Interviewer: The target is a MaoC-like domain-containing protein from Actinomycetes.

Target sequence: MTDYGSTATVFSQDDLDAFGIVSGGTGLIHTEPEYARTTSFGATLVQGIYLLAVVERQLCELVPNWADGGTISVKFVSPVKTGDEFRVHFASDPDEQNRVQIEAHAGDRVALAGTAQLPA

Starting minibinder: MPPTVDYVELRSPRPDGTLAPDQAILDVIFDDGTIARYLVERDPDRPGFLRRIEPLSGAAPLV

Designer: Every structure and outcome here is a computed prediction, with no experiment behind it.

Interviewer: What does Glu9Lys + Arg11Pro do to the binder?

Designer: It ranks far worse than the start, which stays the baseline. Both original residues lie in the binder's first strand, against target Thr71, and the variant has no reliable binding pose. Proline may distort a strand that pairs with the target's backbone, though the charge reversal could also contribute.

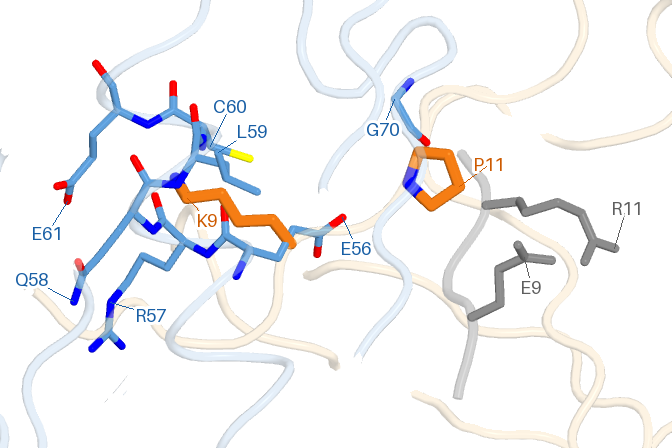
Glu9Lys + Arg11Pro on the earlier pose near target Glu56 and Gly70, with old side chains gray, new ones orange and target residues blue. Only one of the repeated predictions is pictured each time, with dashes for its possible hydrogen bonds; the text goes by what most predictions agree on, which may be fewer bonds.

Interviewer: And Leu10Ile + Arg11Tyr + Leu50Arg?

Designer: The ranking is about level, so the baseline stays. Like leucine, Ile10 touches target Leu52, Glu56 and Ile72 and keeps the backbone hydrogen bond to Ile72. Tyr11 still meets target Thr71. In a binder loop, Arg50 adds a salt bridge to target Glu56, without a net benefit in this combination.

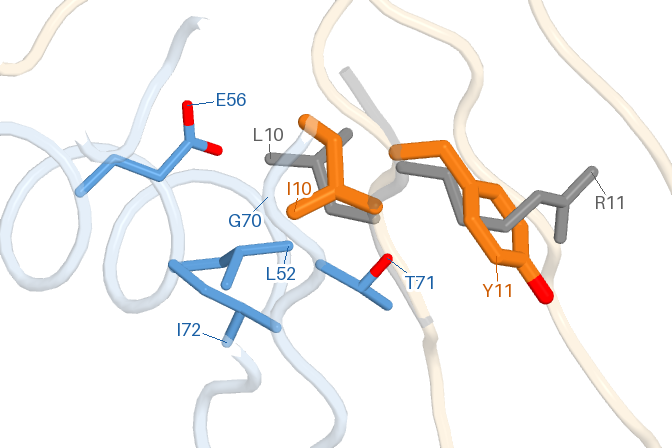
Leu10Ile and Arg11Tyr beside target Leu52, Glu56, Thr71 and Ile72.

Interviewer: How about Tyr7Ala + Glu9Gln + Leu62Ile?

Designer: That ranks lower and is dropped. Ala7 still touches target Lys75, Ile62 keeps leucine's contact with target Ile49, and Gln9 adds a hydrogen bond to target Ser73. These contacts don't explain the decline.

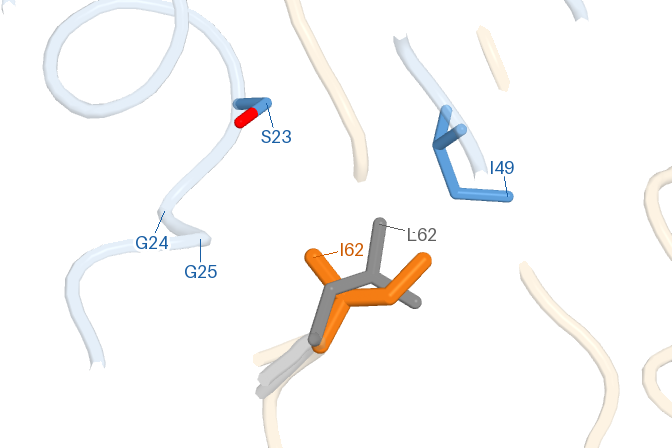
Leu62Ile near target Ser23, Gly24, Gly25 and Ile49.

Interviewer: What happens with Glu9Gln + Leu10Gly?

Designer: It ranks far below the baseline, with no dependable pose. Gln9 allowed a pose in the previous variant, so suspicion falls on Gly10. Glycine removes the side chain lying against target Leu52 and Ile72 and probably loosens the strand.

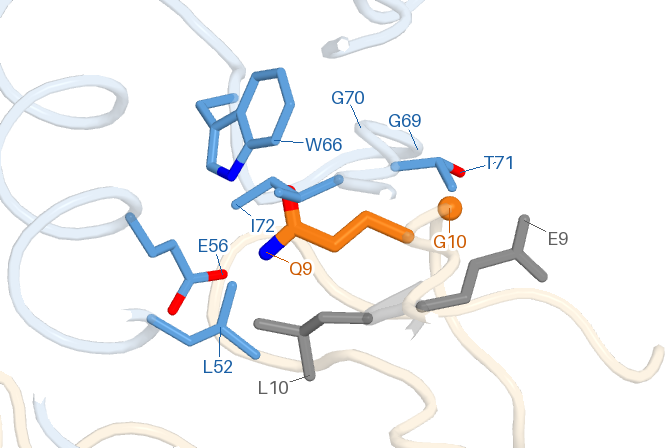
Glu9Gln + Leu10Gly on the earlier pose, with target Leu52, Glu56, Thr71 and Ile72.

Interviewer: And Tyr7Ile + Leu10Val?

Designer: This ranks far worse too, and the binder can't be placed with confidence. Valine may be too short to reach the target's Leu52 and Ile72 as leucine and isoleucine do. However, the ring against target Lys75 also goes, so the cause is uncertain.

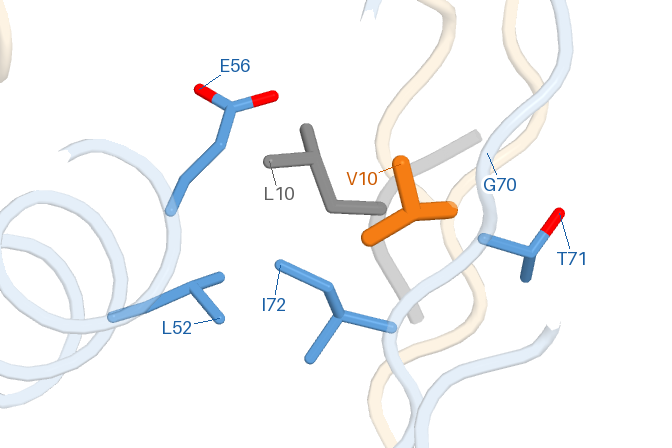
Leu10Val on the earlier pose, facing target Leu52, Glu56 and Ile72.

Interviewer: What about Ser12Ala + Leu50Tyr?

Designer: It ranks higher and becomes the baseline. At the end of the first strand, Ala12 keeps serine's backbone hydrogen bond to target Gly70 and now touches target Trp66, as does the binder's Leu10. Tyr50 retains leucine's contacts with target Phe19 and Ala53, reaches Ile49 and hydrogen-bonds to Glu56. Tyrosine plausibly suits a greasy patch with an acidic edge, but the mutations' shares can't be separated.

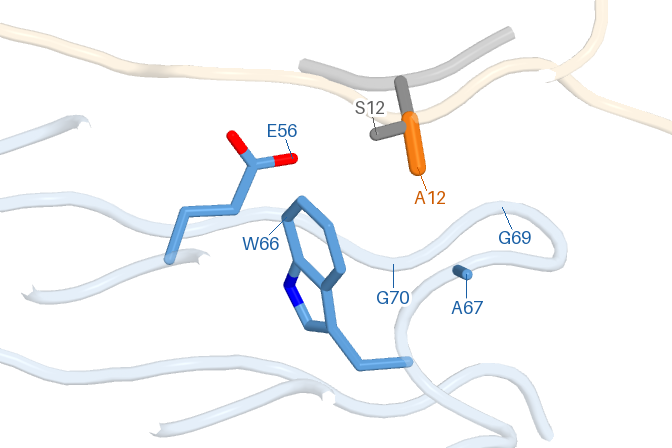
Ser12Ala beside target Trp66, Ala67, Gly69 and Gly70.

Interviewer: From there, what does Asp6Asn + Leu10Phe do?

Designer: The variant ranks much lower, and no convincing pose emerges. Neutral asparagine can't form the salt bridge that Asp6, in the first strand, makes with target Lys75. Phenylalanine also brings more bulk to the site by target Leu52 and Trp66. Either could matter.

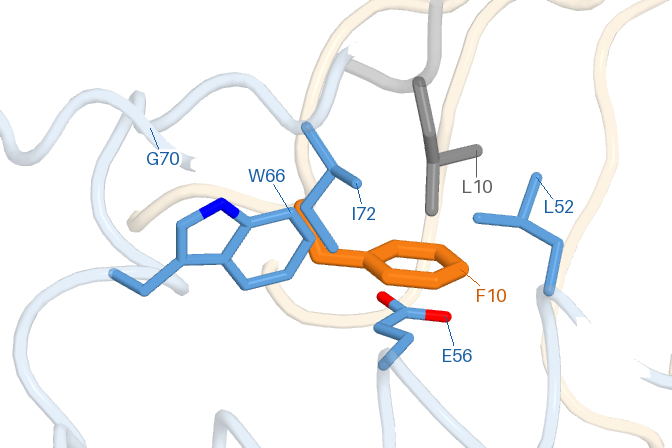
Leu10Phe on the earlier pose, among target Leu52, Glu56, Trp66 and Ile72.

Interviewer: And Arg11Ser + Leu62His?

Designer: The rank hardly moves, so neither is kept. Ser11 only grazes target Thr71, where arginine rested, and His62 leaves target Ile49 to brush Gly24 and Gly25. The binder's Leu10 also loses target Leu52. The original side chains at 11 and 62 seem to contribute little here.

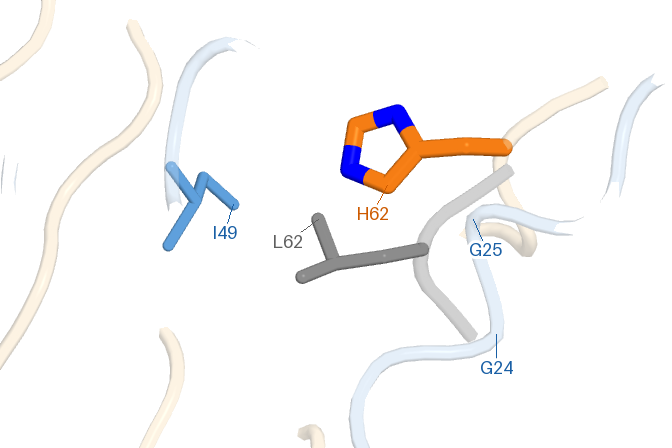
Leu62His near target Gly24, Gly25 and Ile49, with the old binder laid onto the new pose.

Interviewer: How does Val8Ala + Leu26Asn fare?

Designer: It ranks far worse, leaving the binding pose unresolved. Val8 sits against target Phe76 while its backbone pairs with target Val74, and Leu26, in the second strand, covers target Ile49. Shrinking one and making the other polar probably strips away useful hydrophobic contact.

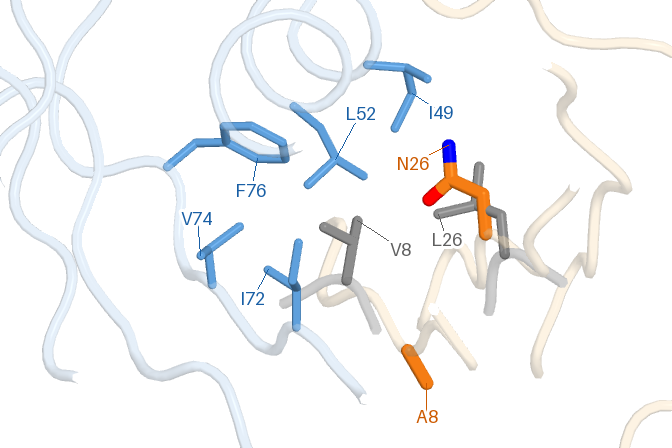
Val8Ala + Leu26Asn on the earlier pose, near target Ile49, Val74 and Phe76.

Interviewer: What about Arg11Glu + Tyr50Leu + Leu62Tyr?

Designer: Far lower than the baseline is where it ranks, without a trustworthy pose. Leucine can't make Tyr50's hydrogen bond to target Glu56, but the starting design held a pose with Leu50. The acid replacing arginine by target Thr71, or the ring replacing leucine by target Ile49, may therefore contribute.

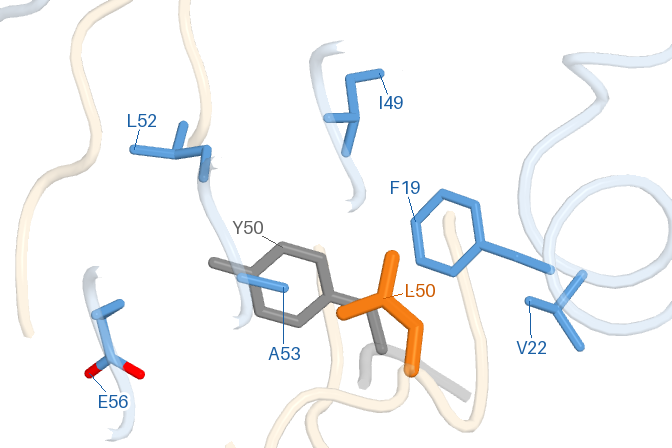
Tyr50Leu with target Phe19, Ile49, Ala53 and Glu56.

Interviewer: And Asp6His + Glu9Asp?

Designer: It ranks much worse, with no credible placement on the target. This is another variant that removes the acid opposite target Lys75, which suggests that salt bridge matters. But Asp9 is shorter than the glutamate against target Thr71 and generally less suited to strands, so the evidence isn't clean.

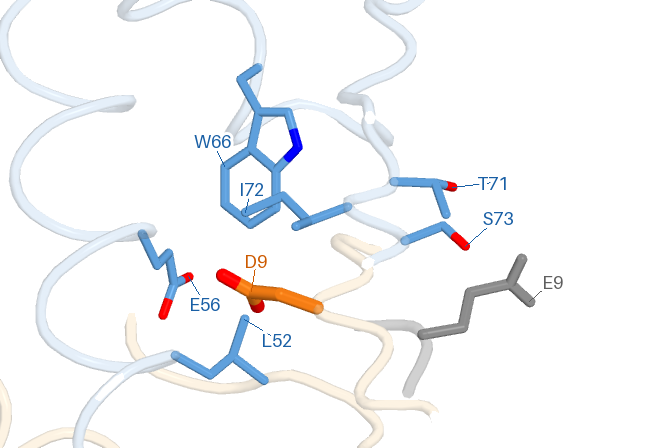
Glu9Asp on the earlier pose, near target Thr71, Ile72 and Ser73.

Interviewer: What comes of Tyr7Ser + Ala12Pro + Tyr50Trp?

Designer: This one ranks lower and is set aside. Ser7 still touches target Lys75. Pro12, which lacks an amide hydrogen, loses the backbone bond to target Gly70 and the contacts with Trp66 and Ala67. Trp50 keeps a hydrogen bond to target Glu56 but trades Phe19 for Leu52. Weaker strand pairing is one plausible cause.

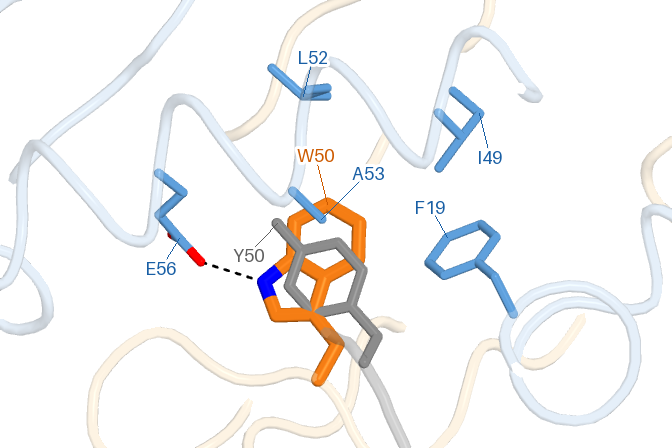
Tyr50Trp among target Phe19, Ile49, Leu52, Ala53 and Glu56.

Interviewer: And Leu26Phe + Pro47Leu?

Designer: It ranks about the same, and the baseline is unchanged. Phe26 keeps target Ile49 and extends to Leu52, while Leu47, in a loop, rests on target Arg57 as proline did. There seems to be room for a larger hydrophobic residue at 26, without a clear reward.

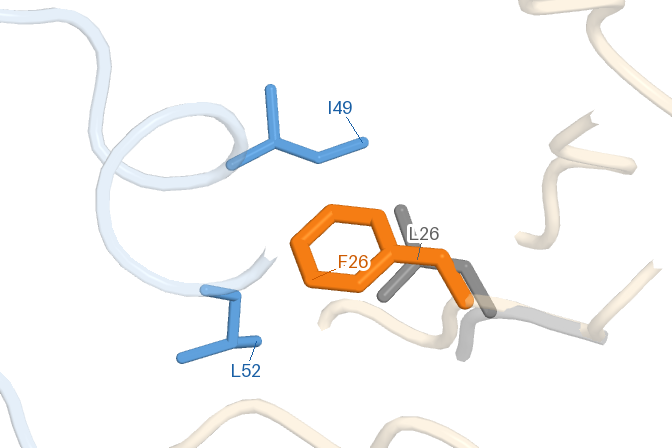
Leu26Phe against target Ile49 and Leu52.

Interviewer: How about Leu10Arg + Tyr50Ile + Arg51Lys?

Designer: The variant ranks far lower, and its pose is uncertain. Arg10 would put a charge beside target Leu52, Trp66 and Ile72, and Ile50 can't hydrogen-bond to target Glu56. Those seem likelier causes than the conservative swap of the fourth strand's Arg51, which only skims target Val22.

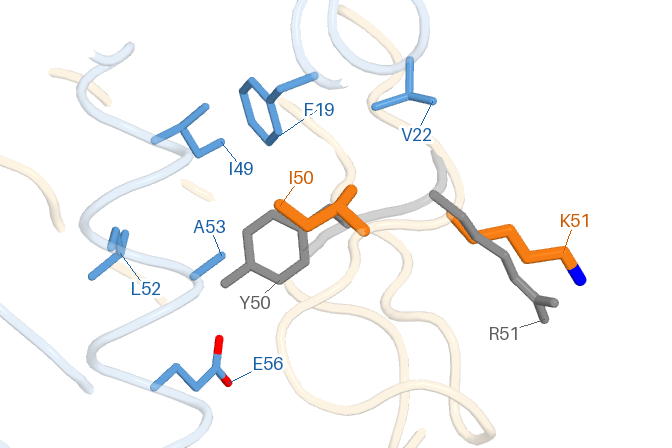
Tyr50Ile and Arg51Lys near target Phe19, Val22, Ile49 and Glu56.

Interviewer: What about Leu10Tyr + Tyr50Trp?

Designer: That ranks worse, so both are dropped. Tyr10 keeps all of leucine's contacts. Trp50 gains target Leu52 but lacks the hydrogen bond to target Glu56, and the binder's Arg42 stops nestling against Glu56 too, which may explain the decline. Since a ring can fit at 10, the earlier loss of pose with Asp6Asn + Leu10Phe may owe more to Asn6.

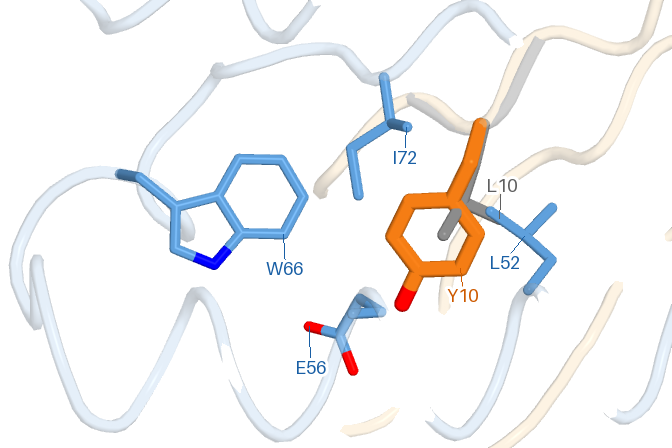
Leu10Tyr among target Leu52, Glu56, Trp66 and Ile72.

Interviewer: And Tyr7His + Pro13Ala?

Designer: The pair ranks higher, and both mutations enter the baseline. His7 lies against target Lys75 as tyrosine did. Ala13, just past the first strand, gives up proline's backbone hydrogen bond to target Gly69 and only lightly touches that loop. The binder's Ala12 shifts from target Gly69 to Gly70, and its Glu9 from target Thr71 to Ser73. The contacts offer no clear reason for the gain.

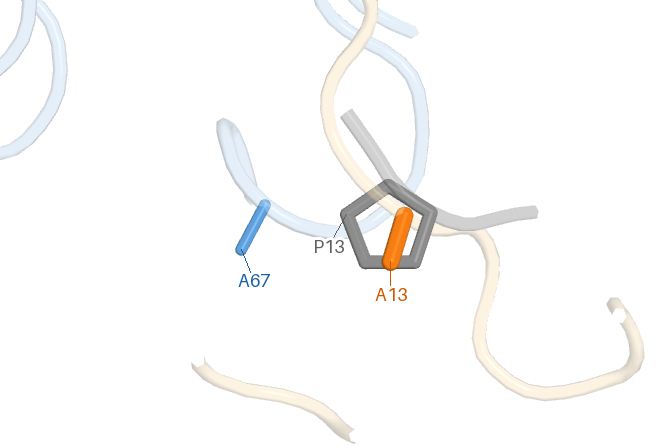
Pro13Ala next to target Ala67.

Interviewer: What does Phe30Met + Pro55Leu + Val63Phe do?

Designer: It ranks better still, and all three are carried forward. At the binder's tail, Val63 barely reached target Gly24 and Gly25, whereas Phe63 settles against target Gly48, Ile49 and Phe76. The binder's Leu26 also gains target Leu52. Covering that hydrophobic patch is a likely explanation. Positions 30 and 55, in the second and fourth strands, have no lasting target contact before or after, but could act through the fold.

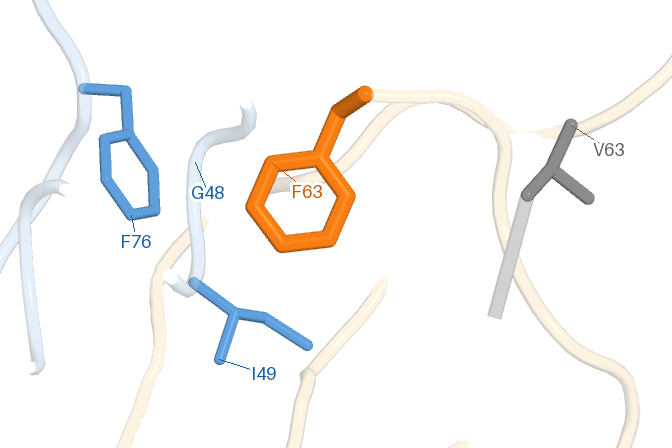
Val63Phe with target Gly48, Ile49 and Phe76, the old binder laid onto the new pose.

Interviewer: And Leu10Asn + Leu26His?

Designer: It ranks far below the baseline, with no reliable pose. Both leucines touch target Leu52, with Leu10 also on target Ile72 and Leu26 on target Ile49. Polar replacements probably match that nonpolar surface poorly.

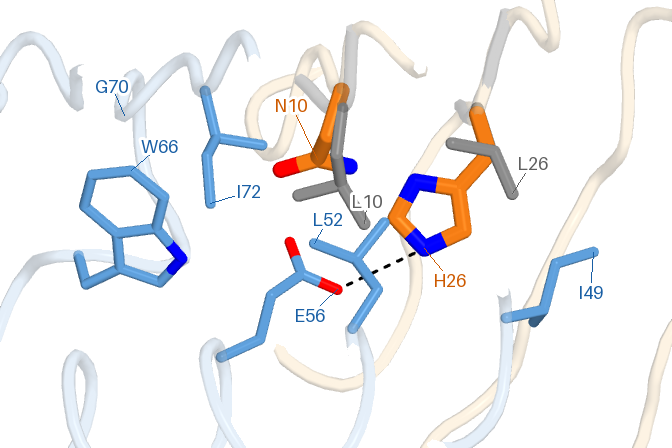
Leu10Asn + Leu26His on the earlier pose, near target Ile49, Leu52 and Ile72.

Interviewer: What about Gly48Arg + Tyr50Phe?

Designer: This ranks far worse and isn't kept. The loop glycine hardly touched the target, while Arg48 forms a salt bridge to target Glu61, hydrogen-bonds to Thr9 and leans on Val54, Arg57 and Gln58. Phe50 keeps tyrosine's hydrophobic contacts but loses the hydrogen bond to target Glu56. That loss, or strain from replacing a flexible glycine, may outweigh the added contacts.

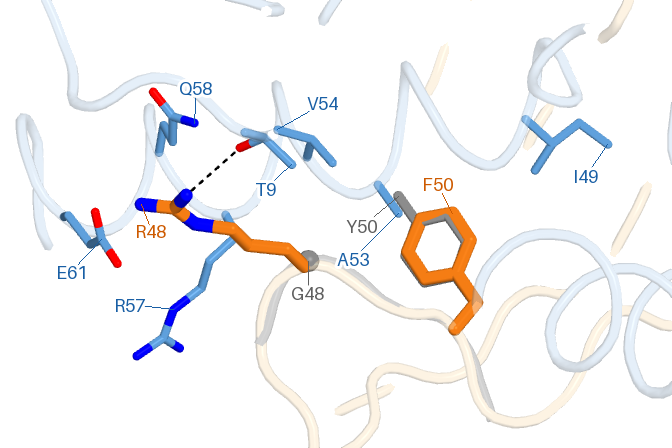
Gly48Arg + Tyr50Phe with target Thr9, Ile49, Ala53, Arg57 and Glu61.

Interviewer: Which design comes out best overall?

Designer: The one carrying Tyr7His + Ser12Ala + Pro13Ala + Phe30Met + Leu50Tyr + Pro55Leu + Val63Phe. It ranks far higher than the start, and its interface is predicted with confidence.

Final sequence: MPPTVDHVELRAARPDGTLAPDQAILDVIMDDGTIARYLVERDPDRPGFYRRIELLSGAAPLF

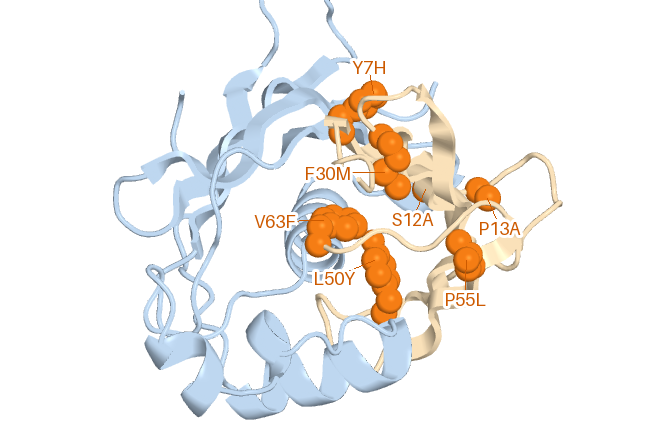
The final complex, with the target pale blue, the binder pale orange and side chains that differ from the start as orange spheres.

Interviewer: So what does this target want from a binder?

Designer: The predictions favor an intact edge strand, with binder positions 8, 10 and 12 pairing through their backbones with target Val74, Ile72 and Gly70. Along it, they favor aspartate at 6 opposite target Lys75, valine at 8, leucine or perhaps isoleucine at 10, and a small residue such as alanine at 12. Positions 11 and 62 look more tolerant.

Beside the strand, they favor hydrophobic cover for target Ile49, Leu52 and Phe76, from leucine or phenylalanine at 26 and phenylalanine at 63. Tyrosine at 50 both covers target Phe19 and hydrogen-bonds to target Glu56, which also forms a salt bridge with binder Arg42. Binder Phe49 and Ile53 lie against the target helix bearing Phe19 and Val22.

They disfavor proline at 11 or 12, removal of the acid at 6, undersized or strongly polar residues at 10, and polar residues at 26. Because the mutations always come in combination, these preferences are inferences, and extra contacts alone don't guarantee a higher rank.